The target is a cupin from Alcaligenaceae, or possibly one domain of it: MTIQKFAQLEVPGLLGEKEVHPGSLGDVKAETRSLDVTIANRPGCETGFWECTPGSFPRTIKSGEIMHILAGAGSFQPEDGDKVNFAAGDTLFFPADTRGLWEIRETVRKLYVMV

The starting nanobody, numbered sequentially like the target rather than by an antibody scheme, is: QVQLVESGGGLVQAGGSLRLSCAASGRIDKDYAMGWFRQAQGKEREFVATIVLFFNITYYTNSVKGRFTISRDDATNTVYLQMNSLKPEDTAIYYCAAGEIDDGSDPEDPDEYDYWGQGTQVTVSS

Folding the sequences together gives this model.
Amino acid sequence: MTIQKFAQLEVPGLLGEKEVHPGSLGDVKAETRSLDVTIANRPGCETGFWECTPGSFPRTIKSGEIMHILAGAGSFQPEDGDKVNFAAGDTLFFPADTRGLWEIRETVRKLYVMV
Amino acid sequence: QVQLVESGGGLVQAGGSLRLSCAASGRIDKDYAMGWFRQAQGKEREFVATIVLFFNITYYTNSVKGRFTISRDDATNTVYLQMNSLKPEDTAIYYCAAGEIDDGSDPEDPDEYDYWGQGTQVTVSS
Repeated sequence: MTIQKFAQLEVPGLLGEKEVHPGSLGDVKAETRSLDVTIANRPGCETGFWECTPGSFPRTIKSGEIMHILAGAGSFQPEDGDKVNFAAGDTLFFPADTRGLWEIRETVRKLYVMV
Repeated sequence: QVQLVESGGGLVQAGGSLRLSCAASGRIDKDYAMGWFRQAQGKEREFVATIVLFFNITYYTNSVKGRFTISRDDATNTVYLQMNSLKPEDTAIYYCAAGEIDDGSDPEDPDEYDYWGQGTQVTVSS
């Protein structure tokens, strides 16, 4: 059982290939990169780092999610409720079955944990 | 189980208009997209347009942007495709499709769609 450390200056170099977000709205296509982190003896734990360039797209968060914003800024407009603006340093706790629209204004990098 | 029934196809002269309808029976929740694909003779089925049922977010293939409009009547579970400025290249069988959209989903990918209608023929004469 080994403790894994990710220095944040190193994370951008560890992210995978850029992919166009298939749900991107309008002419601006958001691009994503991710690094999934495996925790020993927890094969069902979905966690890691994610980066997304500016753009807008729909999202359904089925199981719920904890996000800590490491860089960037944007907003999430839930189907039911007020828009949530966020920036680097913010932590967001999403209930299961949250539906809404992401708007990424400055390239976002986040630590995520699916719950 | 969802069943999809298309209507509104037919023969039209180039530059004309048609409106396709797709009526859905059964339970459709807001996680679903409903849309249209088309298949010309001897070609692969291709994406035309889709609407994601929450927020009514729409996607179009480039060749139909500005000419086709997808819309929904939530009260009747019916999706419409208004096709204007039709061209002979639009001649195809048009299929209604429905499927669940999640974070990885490509609304243009037919494999994301679980339910399909029988198709309706659109023929555009030159």

All structures and effects on binding described here come from computation, not experiment.

What happens when the starting nanobody takes Lys30Tyr, Asp31Ser, Phe54Pro and Gly104Asp? The variant ranks lower, so the start remains the running best. The mutations touch all three CDR loops, but neither design has a reliable placement on the target, and there are no contacts to explain the drop.

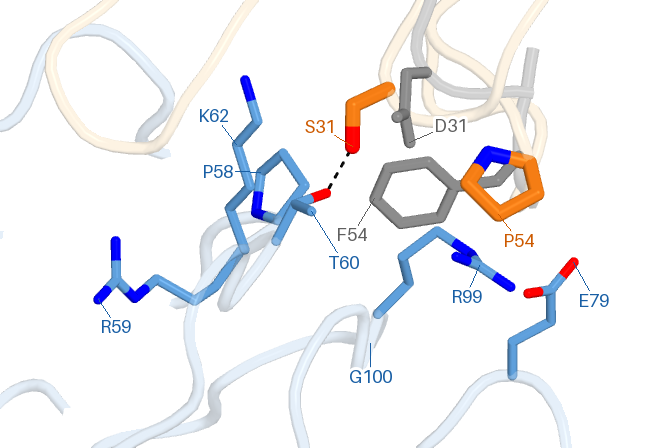
Phe54Pro and Asp31Ser near target Pro58, Glu79 and Arg99, with old side chains gray, new ones orange and target residues blue. Dashes in these pictures mark polar contacts in a single prediction; the description keeps to bonds found in a majority of the models.

How does the start respond to Phe54Tyr, Ile57Arg, Asp103Pro and Ser105Gln? Predicted binding is reduced, and the set is dropped. CDR2 becomes more polar and CDR3 trades a charge for a rigid proline, but with the binding mode still uncertain, neither change can be blamed.

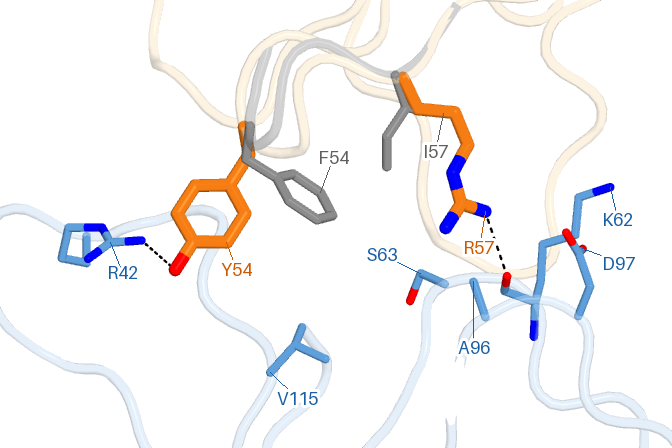
Ile57Arg and Phe54Tyr near target Arg42, Lys62 and Asp97, with the old binder laid onto the new pose.

What do Phe54Leu, Asp103Gly and Ser105Thr do together? They leave predicted binding essentially unchanged, and the start stays. Losing an aromatic ring in CDR2 and a charge in CDR3 has little net effect here, which says little about either residue while the nanobody lacks a settled position.

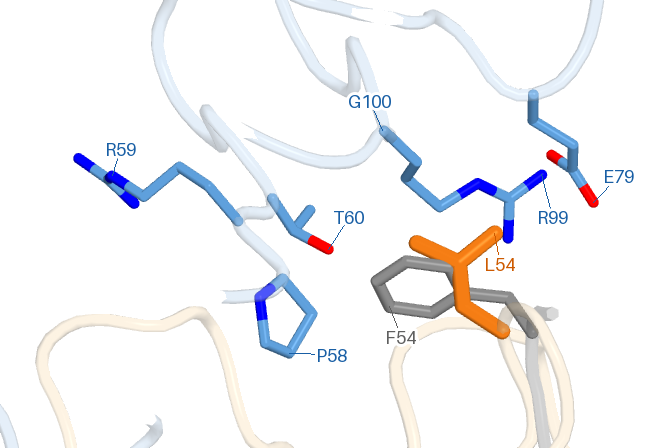
Phe54Leu near target Pro58, Arg99 and Gly100.

Where does a variant with Phe54Gly, Ile57Arg and Glu100Arg stand? It is inferior to the start by the score and is set aside. CDR2 gives up two hydrophobic side chains while the nanobody grows more positive, but no trustworthy interface emerges to show what matters.

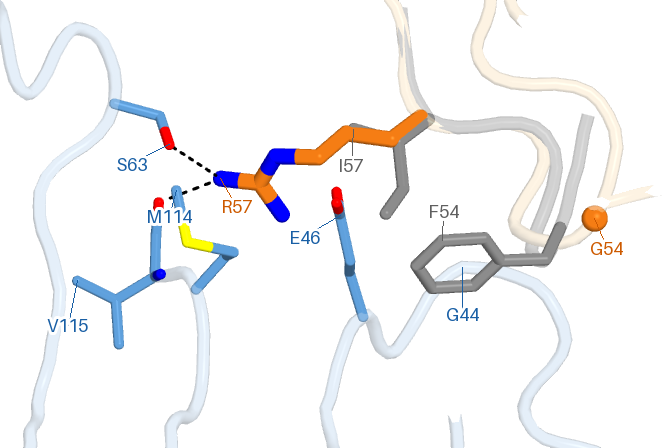
Ile57Arg and Phe54Gly near target Glu46, Met114 and Val115, with the old binder laid onto the new pose.

What if only CDR3 changes, through Gly104Tyr, Ser105Thr, Asp106Pro and Glu108Thr? Predicted affinity decreases, and the start is kept. The loop sheds two acidic groups and gains a tyrosine and a proline. Its position on the target remains unresolved, so the cause is unknown.

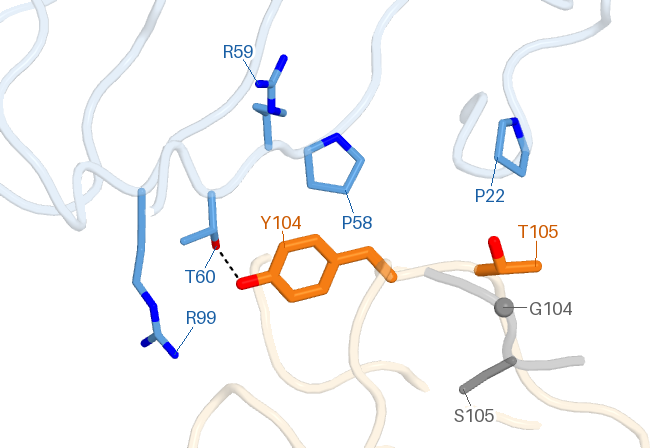
Gly104Tyr and Ser105Thr near target Pro22, Pro58 and Arg59, with the old binder laid onto the new pose.

How do Asp31Gln, Phe54Tyr and Ser105Ile compare with the start? They rank about level with it and are not adopted. Removing a charge in CDR1, adding a hydroxyl in CDR2 and making CDR3 more hydrophobic still yields no dependable model of the complex.

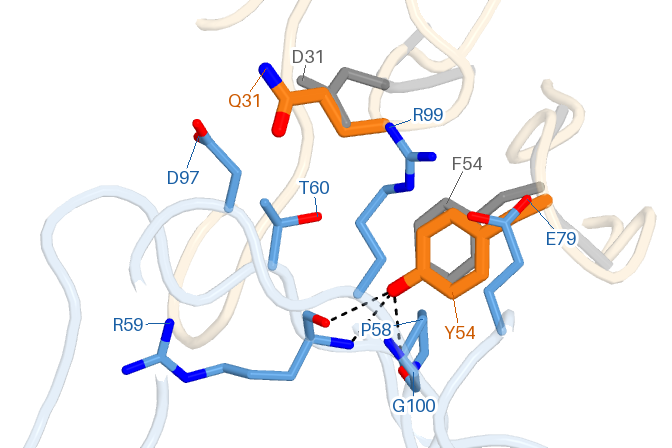
Phe54Tyr and Asp31Gln near target Pro58, Glu79 and Arg99.

What follows from Val52Ile, Phe55Leu, Gly104Tyr and Ser105Thr? The set is predicted to stabilize the complex and becomes the running best. A credible interface now appears. In CDR2, the binder's Leu55 rests on target Gly100, where the absence of a side chain allows a close approach, and Ile52 grazes target Pro58. In CDR3, Tyr104 lies against target His21 and Pro22, good ring partners for an aromatic group, and hydrogen-bonds to target Trp50. The binder's Thr105 only brushes target Pro22 and Gly23. Both CDR3 mutations were also in the lower-ranked fifth trial, so any benefit from them seems to depend on the surrounding sequence.

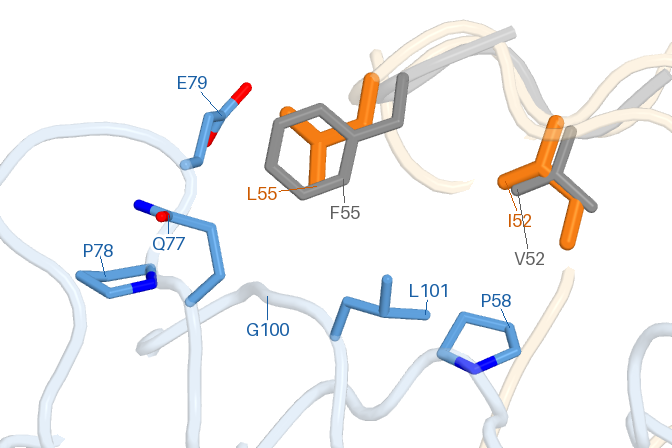
Phe55Leu and Val52Ile near target Pro58, Gly100 and Leu101.

How does this design take Asp31His, Phe54Leu and Tyr104Gln? Predicted binding is greatly reduced, and the mutations are discarded. In the running best, the binder's Asp31 forms salt bridges with target Lys62 and Arg99, Phe54 sits on target Pro58, Arg99 and Gly100, and Tyr104 covers target His21 and Pro22. The variant has no reliable placement. Losing a negative charge and two broad rings probably removes too much support at once.

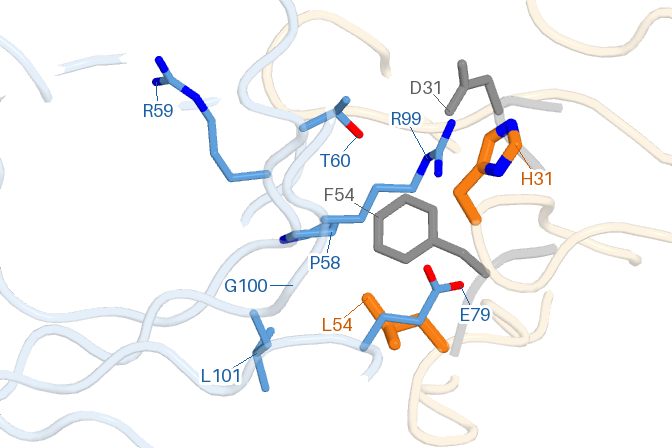
Phe54Leu and Asp31His near target Pro58, Arg99 and Gly100.

What is the effect of Asp31Ser, Ile57Leu, Tyr59Arg and Asp103Tyr? They are predicted to destabilize the complex, so the running best stands. Before the change, the binder's Asp103 makes a salt bridge with target Arg59 and a hydrogen bond to the backbone of target Thr60. The binder's Tyr59 touches target Gly23 and Leu25, hydrogen-bonding to the glycine's backbone, while Ile57 meets target Leu25 and Pro58. Afterward the binding mode is uncertain. One plausible cause is that neither replacement for Asp31 or Asp103 can pair with the target's positive charges.

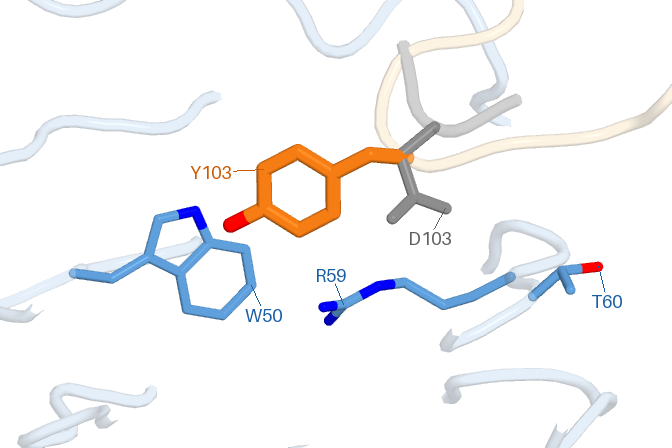
Asp103Tyr beside target Trp50, Arg59 and Thr60.

What about Ile57Leu in the company of Ile101Gln and Pro107Val? Predicted affinity increases, and this variant takes over as the running best. Binder position 57 leaves target Leu25 and Pro58 for target Leu101. The binder's Gln101 grazes target Pro58, where isoleucine made no lasting contact, and position 107 moves its light touch from target Pro22 and Gly23 to Leu25.

Other binder residues adjust too: Ile52 settles on target Leu25, Phe54 reaches target Glu79, and Leu55 gains target Leu101. Salt bridges from binder Lys30 to target Glu79 and from binder Asp31 to target Lys62 disappear, as does the hydrogen bond from binder Tyr59 to target Gly23. Better packing around the two target leucines may outweigh these losses, though no single mutation can take the credit.

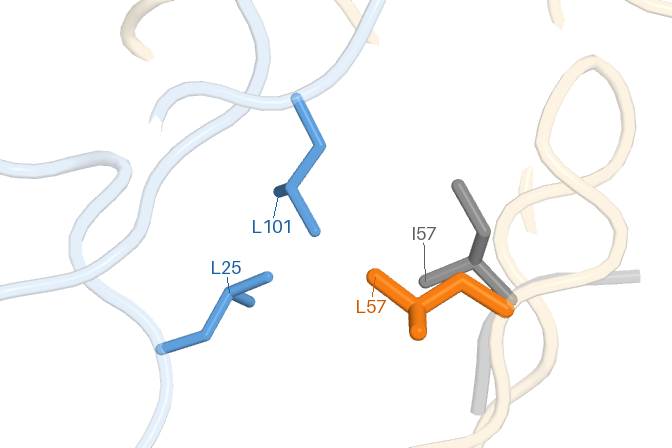
Ile57Leu with target Leu25 and Leu101, with the old binder laid onto the new pose.

What comes of Asp31Ser, Leu55Tyr, Tyr59Ala and Asp103Glu? The variant ranks far lower and is not kept. In the running best, binder Asp31 pairs with target Arg99, and Leu55 fits against target Gly100 and Leu101. Binder Tyr59 lies on target Leu25 and Gly26 and hydrogen-bonds to the Gly26 backbone, while Asp103 engages target Arg59 and Thr60. The variant loses this defined arrangement. Serine lacks the charge and alanine the reach, while tyrosine may be too bulky at 55 and glutamate too long at 103, but these explanations cannot be separated.

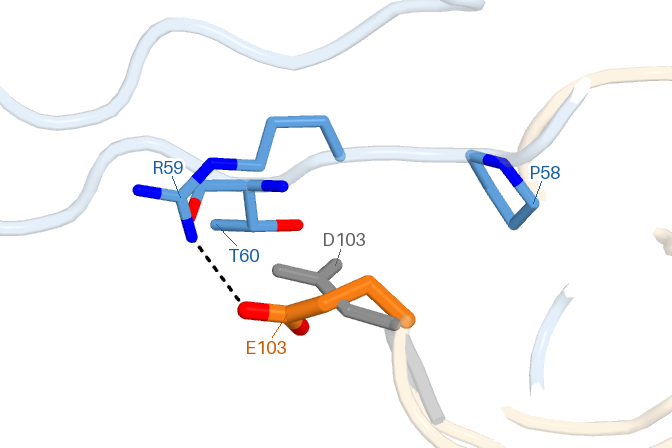
Asp103Glu beside target Pro58, Arg59 and Thr60.

How do Ile52Tyr, Phe54His, Leu57Thr and Tyr104Thr fare? Predicted affinity decreases sharply, leaving the running best in place. All four original residues pack against the target: Ile52 on its Leu25, Phe54 on its Pro58, Glu79, Arg99 and Gly100, Leu57 on its Leu101, and Tyr104 on its His21 and Pro22. With a larger side chain at 52 and smaller, more polar ones elsewhere, no convincing complex is modelled. The likely lesson is that these patches favor well-fitted nonpolar surfaces.

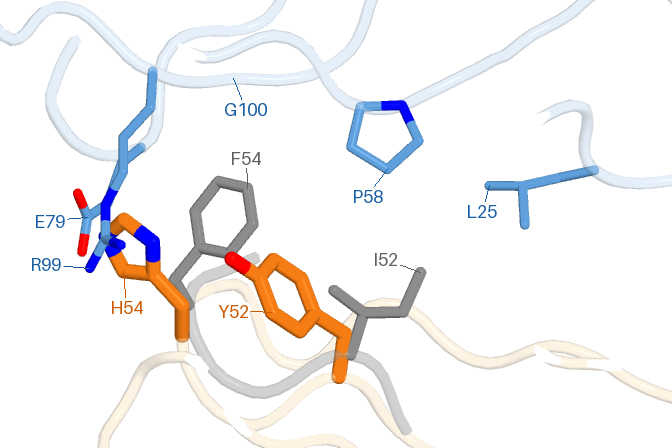
Phe54His and Ile52Tyr near target Leu25, Pro58 and Arg99, with the variant laid onto the earlier design's pose.

What results from Asp31Gly, Phe54Trp, Leu57Ala and Tyr104Gln? This variant is inferior by the score and is dropped. It still has a defined position, but a thinner interface. The binder's Trp54 keeps target Glu79, Arg99 and Gly100 but misses Pro58. Binder Gly31 cannot form the salt bridge to target Arg99, Ala57 gives up target Leu101 for a faint touch on Leu25, and Gln104 makes no steady contact. Binder Leu55 and Tyr59 also lose their packing on target Gly100 and Gly26, respectively, and the hydrogen bond from framework Asn62 to target Asp27 breaks. A large ring at 54 apparently does part of the job without making up for the other losses.

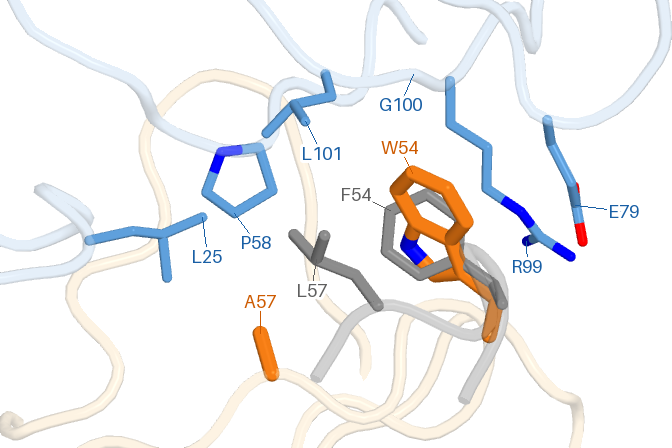
Phe54Trp and Leu57Ala near target Leu25, Arg99, Gly100 and Leu101.

What if CDR2 alone receives Phe54Asn, Leu55Lys, Leu57Ile and Tyr59Arg? The set is predicted to destabilize the complex severely, and none of it carries forward. The original residues cover the target's stretch from Arg99 to Leu101, along with its Pro58, Leu25 and Gly26, whereas the variant cannot be placed with confidence. Leu57Ile is chemically mild, so the likelier cause is putting an amide and two positive charges onto largely nonpolar surface, where they would have to shed water.

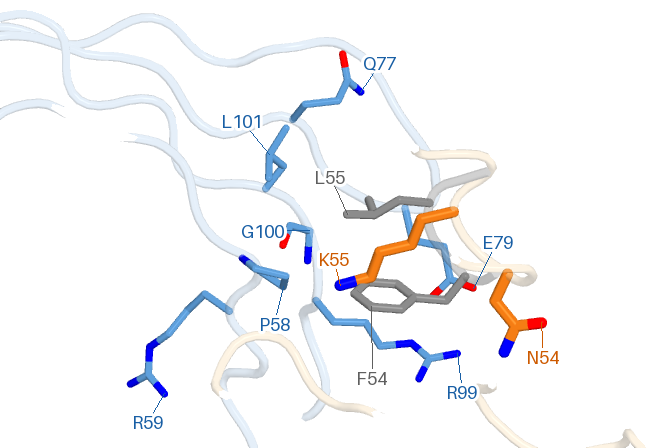
Leu55Lys and Phe54Asn near target Arg99, Gly100 and Leu101, with the variant laid onto the earlier design's pose.

What do Ala33Ile, Thr58Ala, Glu100Lys and Asp111Lys bring? Predicted binding is improved, making this the new running best. None of these binder positions holds a steady contact with the target before or after. Binder Asp103 even loses a hydrogen bond to target Thr60, though it keeps the one to the backbone, and binder Glu108 loses its salt bridge to target Lys29. The contacts do not explain the gain. Altered loop support or a less negative CDR3 might contribute, but both are conjecture.

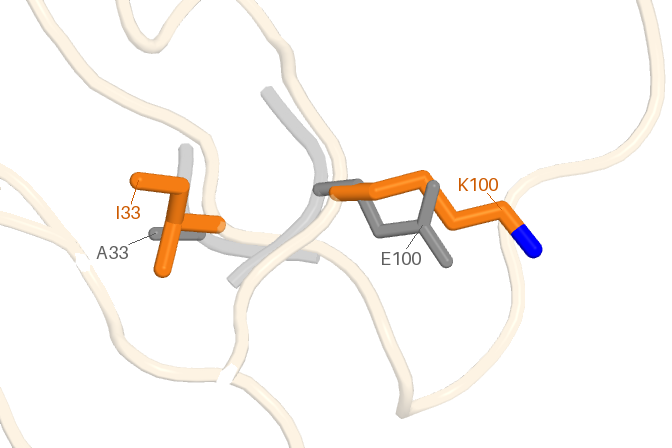
Ala33Ile and Glu100Lys, with no target residue close enough to be drawn.

Where do Lys30Pro, Phe54Thr and Glu108Tyr leave the design? It ranks much lower, so the running best is retained. The nanobody shifts on the target. Binder Thr54 hydrogen-bonds to target Glu79 in place of phenylalanine's broad packing, and Pro30 loses lysine's slight contact with target Glu79 and Arg99. Binder Tyr108 trades a marginal touch on target Lys29 for a hydrogen bond to the target's Gly26 backbone, while framework Asn62 lets go of target Asp27. The new hydrogen bonds seem a poor exchange for the surface the ring covered.

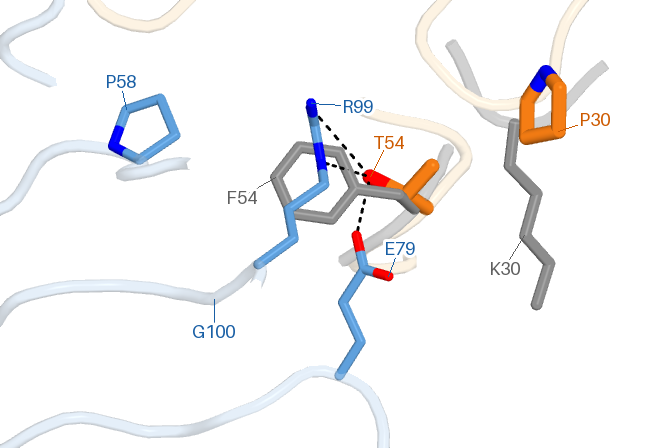
Phe54Thr and Lys30Pro near target Pro58, Glu79, Arg99 and Gly100.

How does the running best respond to Gln101Leu, Glu108Thr, Asp109Asn and Asp114Ser? Predicted affinity is about the same, and the set is not adopted. The binder's Leu101 rests more fully on target Pro58 than glutamine did, as suits a nonpolar side chain. Binder position 108 loses its faint contact with target Lys29, and 109 and 114 still make no steady contact. The salt bridge from binder Asp31 to target Arg99 also disappears, perhaps cancelling the gain in packing.

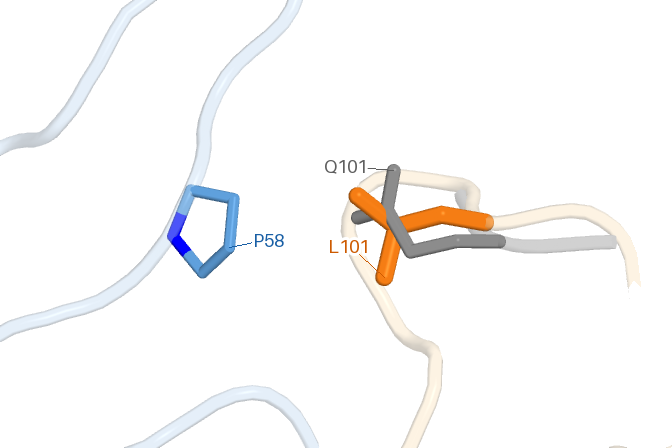
Gln101Leu beside target Pro58.

The best design overall combines the mutations of the seventh, tenth and fifteenth trials. It ranks far higher than the start, with a moderately confident predicted interface, and its sequence is: QVQLVESGGGLVQAGGSLRLSCAASGRIDKDYIMGWFRQAQGKEREFVATIILFLNLAYYTNSVKGRFTISRDDATNTVYLQMNSLKPEDTAIYYCAAGKQDDYTDVEDPKEYDYWGQGTQVTVSS

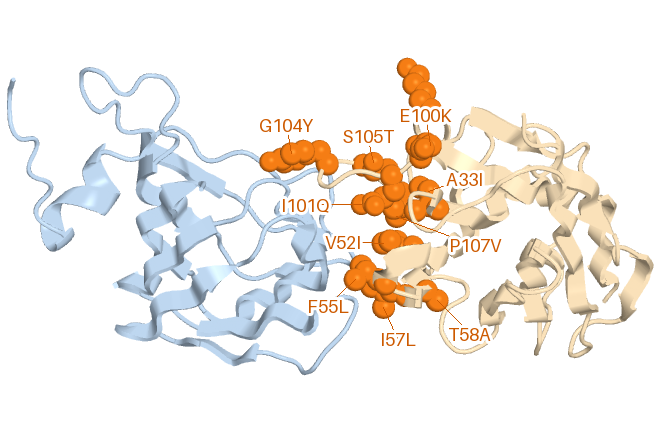
The whole final complex, with the target pale blue, the binder pale orange and side chains that differ from the start as orange spheres.

For this target, the predictions favor a hydrophobic CDR2. They place phenylalanine at binder position 54 across target Pro58, Glu79, Arg99 and Gly100, leucines at 55 and 57 around target Leu101, and isoleucine at 52 on target Leu25. Tyrosines suit binder position 59, against target Leu25 and Gly26, and position 104, against target His21 and Pro22. Aspartates at binder positions 31 and 103 match target Arg99 and Arg59, with Asp103 also holding the target's Thr60 backbone, and framework Asn62 adds a hydrogen bond to target Asp27.

The predictions argue against small or polar replacements for the rings at 54 and 104, positive charges in the CDR2 packing surface, and removing both aspartates together. Because every trial changes several residues, these preferences are inferred from combinations rather than established one position at a time.